The target is holo-[acyl-carrier-protein] synthase from Bacillales.

Target sequence: MIYGIGIDIQEITQFEEILHRQQDRFLRRIFTDQELSYCSRYNSPAQHLAARWAVKEAFLKAAGTGLRGGYRLADLEVSNLPSGKPELILHGQVREDMERAGVNVYISLSHSGDYAAGQVVLWTTVSVSCPCTG

Starting antibody Fv, with each chain numbered sequentially: VH: QVQLQQWGAGLLKPSETLSLTCGVYGESVSNSYWSWVRQPPGKRLEWIGEIFNGRPLYYHPSLKSRVTISLDMSKNQFSLNLTSVTAADTAVYFCARTATFSTLGSDPWGQGTLVTVSS VL: DIQMTQSPSFVSASVGDRVTITCRASQGIDDFLAWYQQKPGKAPKLVIYAADILQSGVPSRFSGSGSGTEFTLTISSLQPEDFATYYCQHYYKGYSFGQGTKLEIK

Here is the predicted structure of the unmutated complex.
Amino acid sequence: MIYGIGIDIQEITQFEEILHRQQDRFLRRIFTDQELSYCSRYNSPAQHLAARWAVKEAFLKAAGTGLRGGYRLADLEVSNLPSGKPELILHGQVREDMERAGVNVYISLSHSGDYAAGQVVLWTTVSVSCPCTG
Amino acid sequence: QVQLQQWGAGLLKPSETLSLTCGVYGESVSNSYWSWVRQPPGKRLEWIGEIFNGRPLYYHPSLKSRVTISLDMSKNQFSLNLTSVTAADTAVYFCARTATFSTLGSDPWGQGTLVTVSS
Amino acid sequence: DIQMTQSPSFVSASVGDRVTITCRASQGIDDFLAWYQQKPGKAPKLVIYAADILQSGVPSRFSGSGSGTEFTLTISSLQPEDFATYYCQHYYKGYSFGQGTKLEIK
């Protein structure tokens, strides 16, 4: 059953401003080294970082915890499979909590024009006490 | 730039319901996390609760049974109701946007409302 | 349930002084710690979040440090506008403020 749903939209120029103003320490609180390295390969890394940020915010919305739930944003790592499909890899406390709750995470992200978007579906497995065919 | 304006009655009798409203200007109320905070005279700040998109995320444990925070998307407002007030609820009440990384460089608060509960 | 304790409760200092305020959490809060400045009759203003990240528009003379249970706010060269009450606040699975540190002109 659906445990939670979240969506977030980010203005890419906001991230361009962040990239110009903020120290590496700030970015590493949000993004893993792998995320930063992956996005830096593009001519305009801001749109790719904004999309990953939108996924992380969407996750927090889906989980219903906000930033104050004790989860680190860098523990919500967007990674790309060889096919190019993005997935969310959980680390630390958020991984432990989601595993304990039997929650699986599904994501999508995109960017177009001035905006980036991310969405998250949290799905929990439900044990059925009476097996049903069909 | 996001601005918050708050209003509501500032003088109450014991057992009445405190009701405050915060108007949000420059952003949709559905897009951010919103909080109510209070400060009794001469005492520390106390975080009352937080709401996102109609869902309360936090209520202070000592207030949870008496407090309701809600959104009105048609008026772009959010509100605080605190039932069965006593003199201990006398405080300055603030509405605020709860800071997130996406709101860097902005942390708007309302102007504050002194609420006095008479004896 | 996490209690925040500030030290000292009161500082008397002169313009140009270096001031350090400490905050202790009753249990580990990682870096989920903010510092607020409040002047009389005004709403609190966020100064530092994530223990050591300066909020936009806050002068660079302010700095924060710490993680876990022990945190500090430092003002490297005190200015007239810095006289205020300072609060630490955790945002780890809830919210709680310290009792405040009042910084007064000597």

All structures and binding outcomes here are computed predictions, untested by experiment.

The first design swaps light-chain Asp31 to Asn, Tyr91 to Asp and Tyr95 to Leu. Predicted binding is far weaker, so the starting antibody remains the parent. In the parent, Asp31 forms a salt bridge with target Arg29, Tyr91 grazes target Leu67 and Arg68, and Tyr95 rests against Arg68. The variant cannot be placed reliably, leaving the lost charge and lost rings as possible causes only.

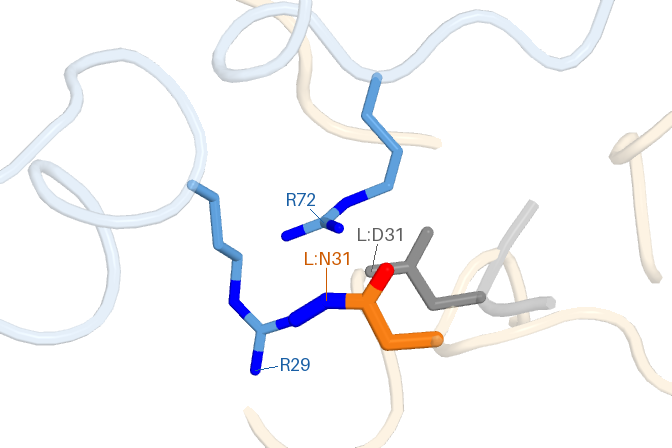
Light-chain Asp31 to Asn, with the old side chain in gray, the new one in orange and target Arg29 and Arg72 in blue. Here and below, any dashes link polar atoms that lie close in one sampled model; the text counts only contacts that most of the models share.

Combining heavy-chain Arg55 to Phe with light-chain Asp52 to Tyr and Gly94 to Trp is expected to hurt greatly. The parent's Asp52 pairs with target Arg25 and Arg29, while Arg55 and Gly94 make only marginal contact. Tyrosine cannot replace those salt bridges, but with no dependable model of the complex, the other swaps may matter as much.

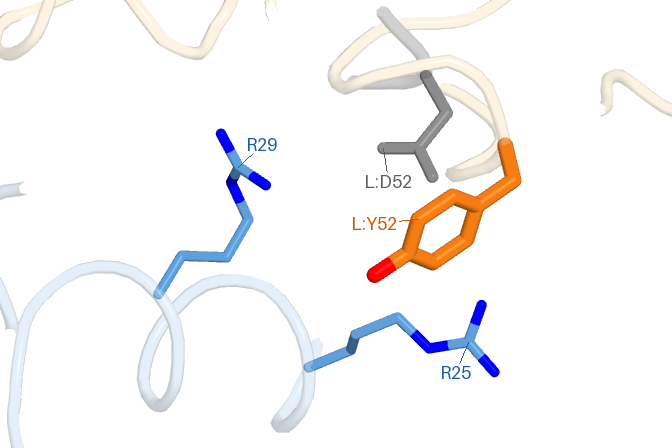
Light-chain Asp52 to Tyr beside target Arg25 and Arg29.

Heavy-chain Ser102 to Val, made alone, is computed to be strongly unfavorable. Serine lightly touches target Gln10, Trp53 and Glu57, whereas valine presses against Glu57. A branched, nonpolar group probably suits this carboxylate less well than a small hydroxyl does.

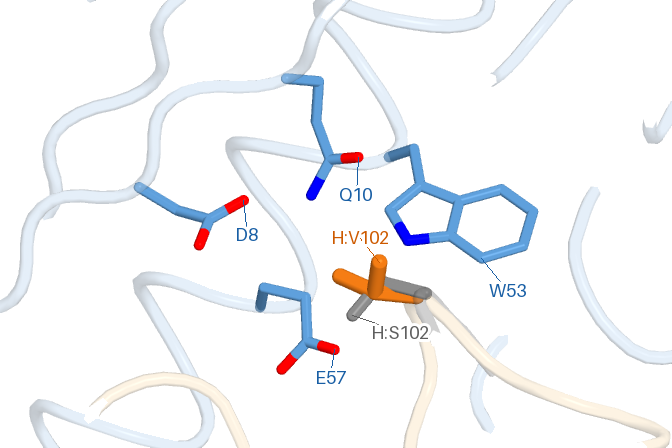
Heavy-chain Ser102 to Val among target Asp8, Gln10, Trp53 and Glu57.

With light-chain Ala50 to Gly, Tyr92 to Phe and Tyr95 to Thr, predicted binding is much weaker. The positions keep their respective target partners, Arg29, Gly70 and Arg68. However, the antibody shifts, bringing heavy-chain Thr98 onto target Leu67 and taking heavy-chain Leu104 off target Ile18. Threonine offers Arg68 less surface than a ring, which may contribute.

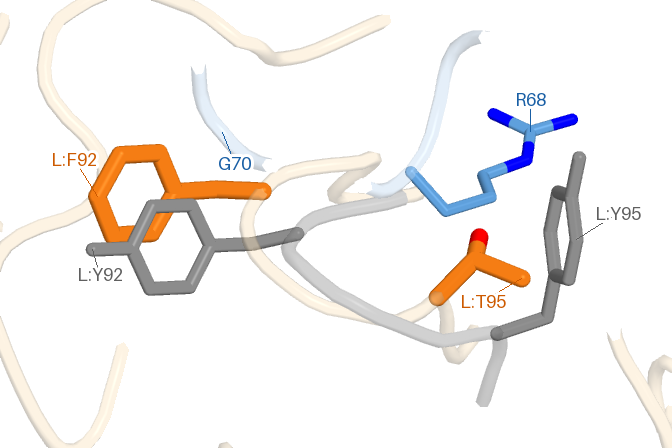
Light-chain Tyr92 to Phe and Tyr95 to Thr near target Arg68 and Gly70.

The next design carries heavy-chain Thr98 to Gln and Ala99 to Met with light-chain Ile53 to Asn and Tyr91 to Asp. The set is expected to hurt severely, and it yields no trustworthy binding geometry. The parent's Ile53 lies against target Phe26 and Arg29, while the other positions touch the target faintly or inconsistently. A polar amide may be a poor partner for Phe26, though its effect is not isolated.

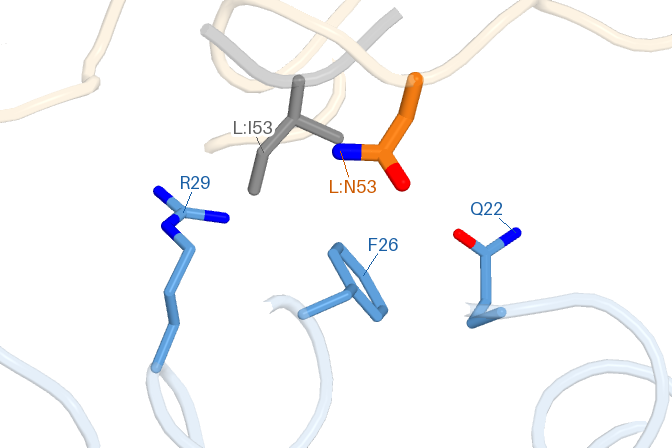
Light-chain Ile53 to Asn with target Gln22, Phe26 and Arg29.

Heavy-chain Phe52 to Tyr and Leu104 to Met, together with light-chain Asp30 to Tyr and Tyr92 to Glu, are computed to be highly unfavorable. In the parent, Phe52 meets target Lys61, Leu104 meets target Ile18 and Phe26, Asp30 pairs with target Arg72, and Tyr92 covers target Gly70. The swaps remove the acid needed for that salt bridge, but the variant's placement is too uncertain to assign a cause.

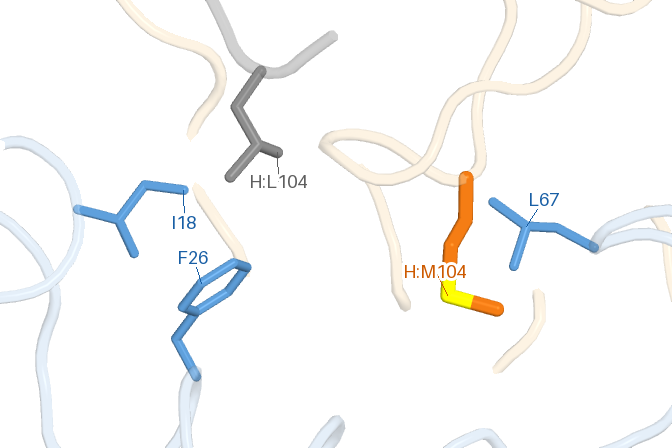
Heavy-chain Leu104 to Met near target Ile18, Phe26 and Leu67, with the variant overlaid on the parent's pose.

Light-chain Asp31 to Tyr, made alone, is expected to help, and this design becomes the parent. Aspartate's salt bridge with target Arg29 gives way to a ring lying against both Arg29 and Arg72. Aromatic rings pair well with arginine's flat, charged head and aliphatic stem, and this broader contact appears to outweigh the lost ion pair.

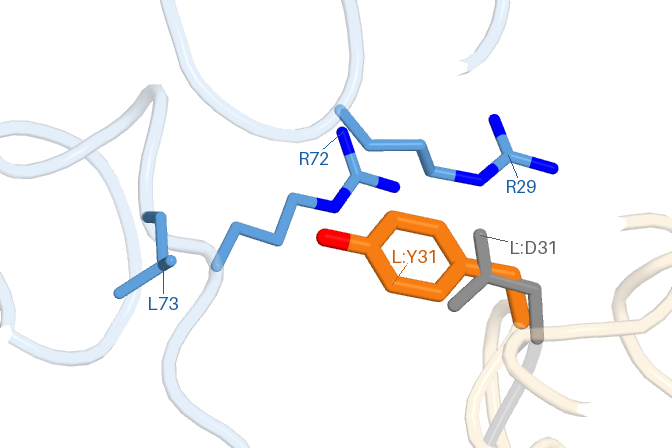
Light-chain Asp31 to Tyr with target Arg29, Arg72 and Leu73.

Heavy-chain Thr100 to Ser and Leu104 to Phe, plus light-chain Ile53 to Phe, leave predicted binding about the same, and the parent stays. Ser100 settles against target Leu67, which threonine only brushes. Position 104 trades target Phe26 for Gln14, Ile18 and Trp53, while position 53 keeps target Phe26 and adds Gln22. The extra contact brings no evident net benefit.

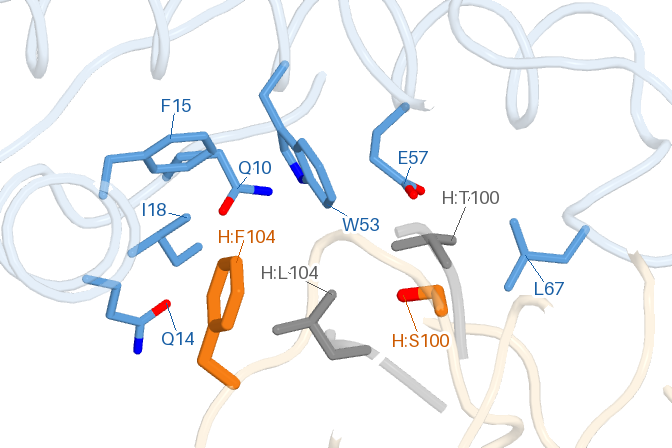
Heavy-chain Leu104 to Phe and Thr100 to Ser near target Gln14, Ile18, Trp53 and Leu67, with the parent overlaid on the new pose.

On its own, light-chain Ile53 to Phe is computed to be roughly neutral and is not kept. The ring again reaches target Gln22 as well as Phe26, suggesting that either hydrophobic side chain serves here.

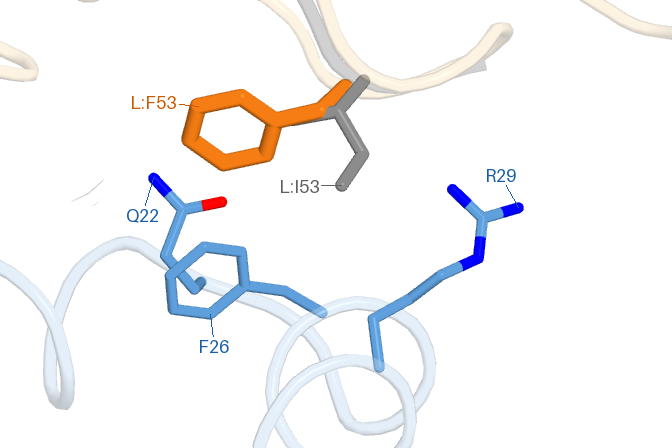
Light-chain Ile53 to Phe beside target Gln22, Phe26 and Arg29.

Swapping light-chain Phe32 to Tyr, Tyr91 to Leu, Gly94 to Asp and Tyr95 to Gly weakens predicted binding. Position 32 gives up packing along target Gly70, Tyr71 and Arg72 for contact with Leu67 and a hydrogen bond to the Tyr71 backbone. Position 91 exchanges target Leu67 for a backbone hydrogen bond to Arg68, and neither Asp94 nor Gly95 holds a steady contact. As the antibody shifts, heavy-chain Leu57 and Tyr58 lose target Arg68, and light-chain Tyr31 loses Arg72. The new bonds apparently do not repay the lost packing around these arginines.

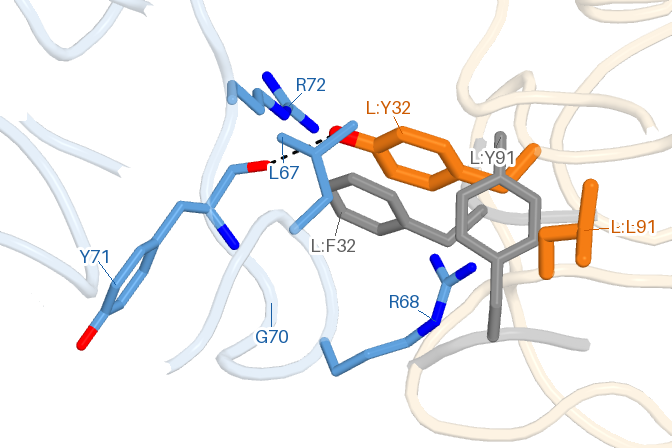
Light-chain Phe32 to Tyr and Tyr91 to Leu with target Leu67, Arg68, Gly70, Tyr71 and Arg72.

Heavy-chain Phe101 to Met and Leu104 to Phe, with light-chain Ile53 to Phe, strengthen predicted binding, and all are carried into the new parent. Where Phe101 touches target Leu67 and Leu73, methionine reaches Trp53, Lys56, Glu57, Leu60 and Leu73. Its backbone also hydrogen-bonds to Glu57, while that of heavy-chain Ser102 stops doing so. Beyond their shared partner, target Phe26, Phe104 adds target Ile30 and Trp53, and Phe53 adds target Arg25 and Arg29. Both phenylalanines appear in an earlier neutral design, so flexible methionine may let the group fit better, although it is not tested alone.

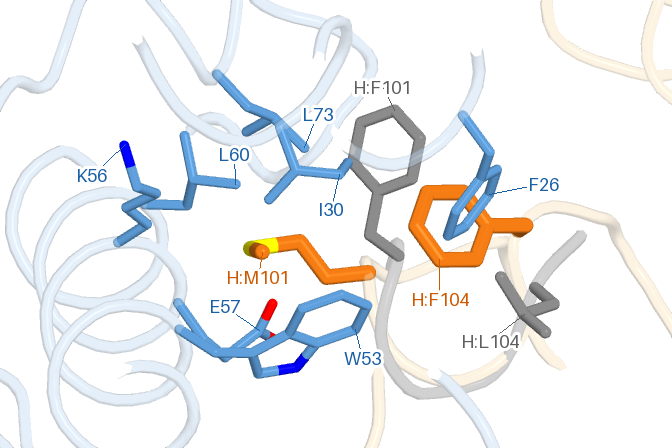
Heavy-chain Phe101 to Met and Leu104 to Phe among target Phe26, Ile30, Trp53, Lys56, Glu57, Leu60 and Leu73.

Heavy-chain Tyr33 to Phe is expected to make little difference, and the parent is retained. The ring stays on target Gly66 and also meets Lys61, so the hydroxyl seems dispensable.

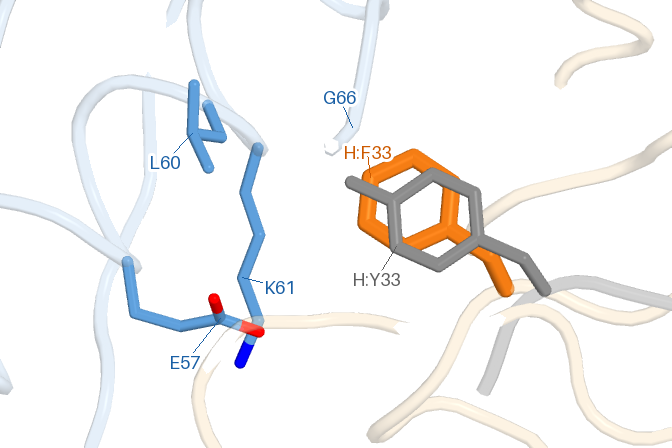
Heavy-chain Tyr33 to Phe near target Glu57, Leu60, Lys61 and Gly66.

A design with light-chain Phe32 to Leu, Tyr49 to Thr, Phe53 to Tyr and Tyr95 to Val is computed to be very unfavorable. Leu32 loses target Gly70, Tyr71 and Arg72, and the framework residue Thr49 loses target Phe26. Tyr53 keeps only Phe26. Val95 still touches target Arg68, but heavy-chain Leu57 and Tyr58 no longer do. New contacts from light-chain Tyr31 and Ala50 do not compensate, plausibly because the smaller side chains leave too much surface uncovered.

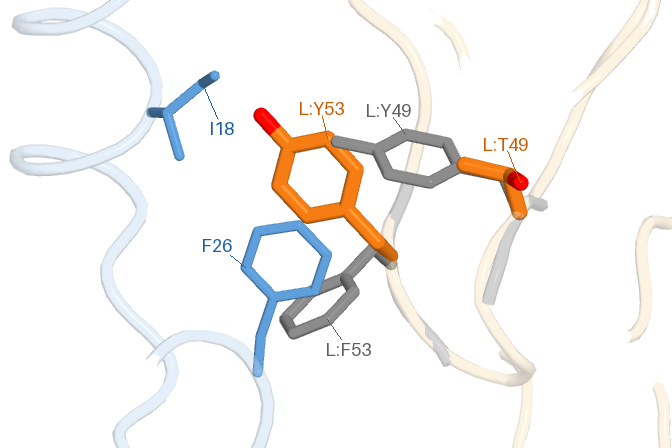
Light-chain Phe53 to Tyr and Tyr49 to Thr near target Ile18 and Phe26, with the parent overlaid on the new pose.

Heavy-chain Tyr33 to Phe and Thr100 to Ser, joined by light-chain Phe32 to Trp and Ala50 to Gly, are expected to help, and this design takes over as parent. Trp32 keeps target Gly70, trades Tyr71 and Arg72 for Leu67, and hydrogen-bonds to the Gly70 backbone, which a phenylalanine side chain cannot do. Phe33 again adds target Lys61, Ser100 and Gly50 preserve the earlier contacts, and heavy-chain Leu57 loses its backbone bond to target Arg68. The indole is a plausible source of the gain, but no design separates it from the other swaps.

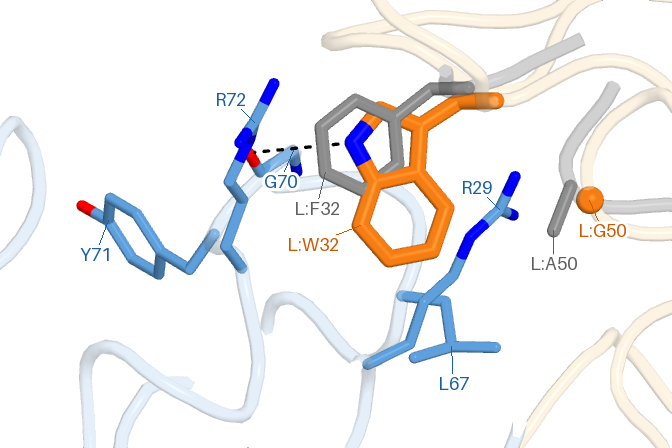
Light-chain Phe32 to Trp and Ala50 to Gly with target Arg29, Leu67, Gly70, Tyr71 and Arg72.

After heavy-chain Leu57 to Asp and Ala99 to Gly and light-chain Tyr92 to Ile, predicted binding is weaker. Asp57 loses leucine's contact with target Gly64, Gly99 gains a backbone hydrogen bond with target Leu67, and Ile92 stays on target Gly70. Despite some new packing elsewhere, heavy-chain Phe104 leaves target Trp53, light-chain Tyr31 leaves target Arg72, and light-chain Trp32 loses its hydrogen bond. These scattered losses may outweigh the gains.

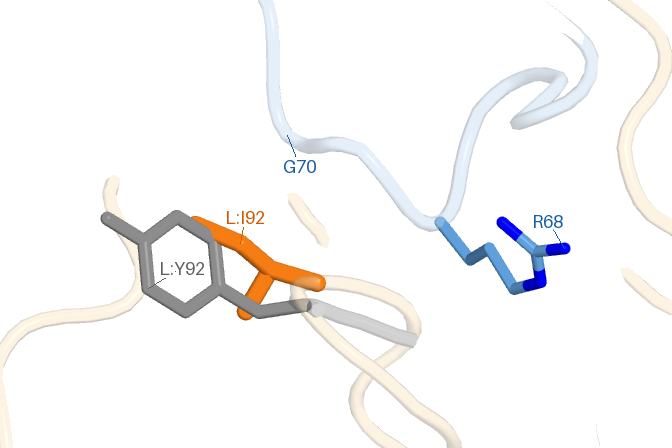
Light-chain Tyr92 to Ile beside target Arg68 and Gly70.

Light-chain Tyr92 to Phe leaves predicted binding essentially unchanged and is not adopted. Either ring covers target Gly70, implying that the flat face matters more than the hydroxyl.

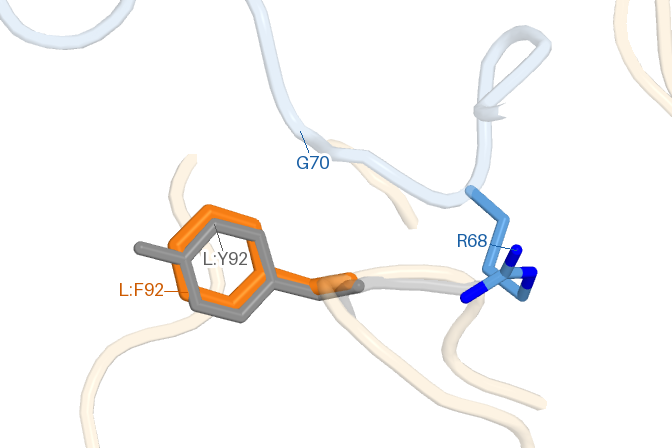
Light-chain Tyr92 to Phe beside target Arg68 and Gly70.

Heavy-chain Ser100 to Thr and Met101 to Phe, with light-chain Tyr31 to Asp and Trp32 to Phe, restore starting residues and are computed to be strongly unfavorable. Thr100, like serine, makes only faint contact. Phe101 gains target Leu67 but misses Lys56 and Leu60, Asp31 recovers its salt bridge with target Arg29 but loses Arg72, and Phe32 lacks the hydrogen bond to target Gly70. New backbone bonds to target Glu57 do not offset these changes, which supports the replaced residues as a group without ranking them.

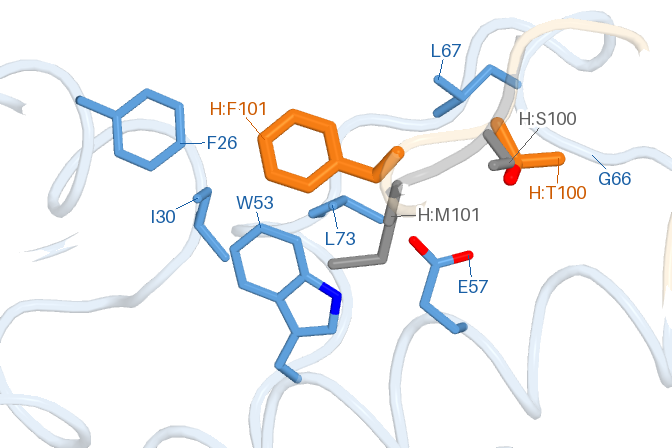
Heavy-chain Met101 to Phe and Ser100 to Thr near target Trp53, Glu57, Leu67 and Leu73.

The best design is the standing parent, with a confidently modelled interface and far stronger predicted binding than the starting antibody. It carries heavy-chain Tyr33 to Phe, Thr100 to Ser, Phe101 to Met and Leu104 to Phe, and light-chain Asp31 to Tyr, Phe32 to Trp, Ala50 to Gly and Ile53 to Phe.

Final sequence: VH: QVQLQQWGAGLLKPSETLSLTCGVYGESVSNSFWSWVRQPPGKRLEWIGEIFNGRPLYYHPSLKSRVTISLDMSKNQFSLNLTSVTAADTAVYFCARTASMSTFGSDPWGQGTLVTVSS VL: DIQMTQSPSFVSASVGDRVTITCRASQGIDYWLAWYQQKPGKAPKLVIYGADFLQSGVPSRFSGSGSGTEFTLTISSLQPEDFATYYCQHYYKGYSFGQGTKLEIK

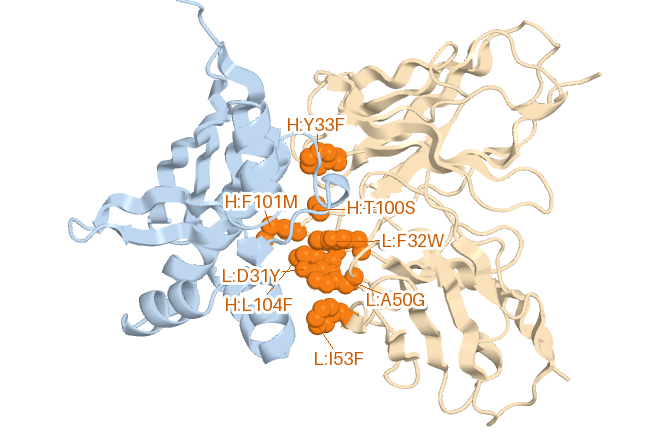
The final complex, with the target in pale blue, the antibody in pale orange and side chains that differ from the start as orange spheres.

Against this target, the predictions favor hydrophobic side chains from the third heavy-chain loop on the target's helices. These are a flexible methionine at 101, reaching target Trp53, Lys56, Glu57, Leu60 and Leu73, together with phenylalanine at 104, against target Phe26, Ile30 and Trp53. On the light chain, isoleucine or phenylalanine at 53 joins Tyr49 in covering target Phe26.

Along the target's glycine-rich stretch from Gly64 to Gly70, the predictions favor mostly aromatic cover. Light-chain Trp32 supplies both a ring and a hydrogen bond at Gly70, and light-chain Tyr91 and Tyr95 lie on Leu67 and Arg68. Tyrosine and phenylalanine serve about equally at light-chain 92 and heavy-chain 33, while heavy-chain Leu57 covers Gly64. The target's arginines take a mixture of rings and acids. Tyrosine is preferred over aspartate at light-chain 31, while salt bridges join light-chain Asp30 to Arg72, light-chain Asp52 to Arg25 and Arg29, and heavy-chain Glu50 to Arg68.

The predictions disfavor valine in place of the small, polar heavy-chain Ser102 beside target Glu57. They also disfavor designs that replace the light chain's contacting rings with smaller side chains, remove the acids at light-chain 30 or 52, or put polar residues at light-chain 53 or heavy-chain 57, although these cautions rest on swaps made in combination.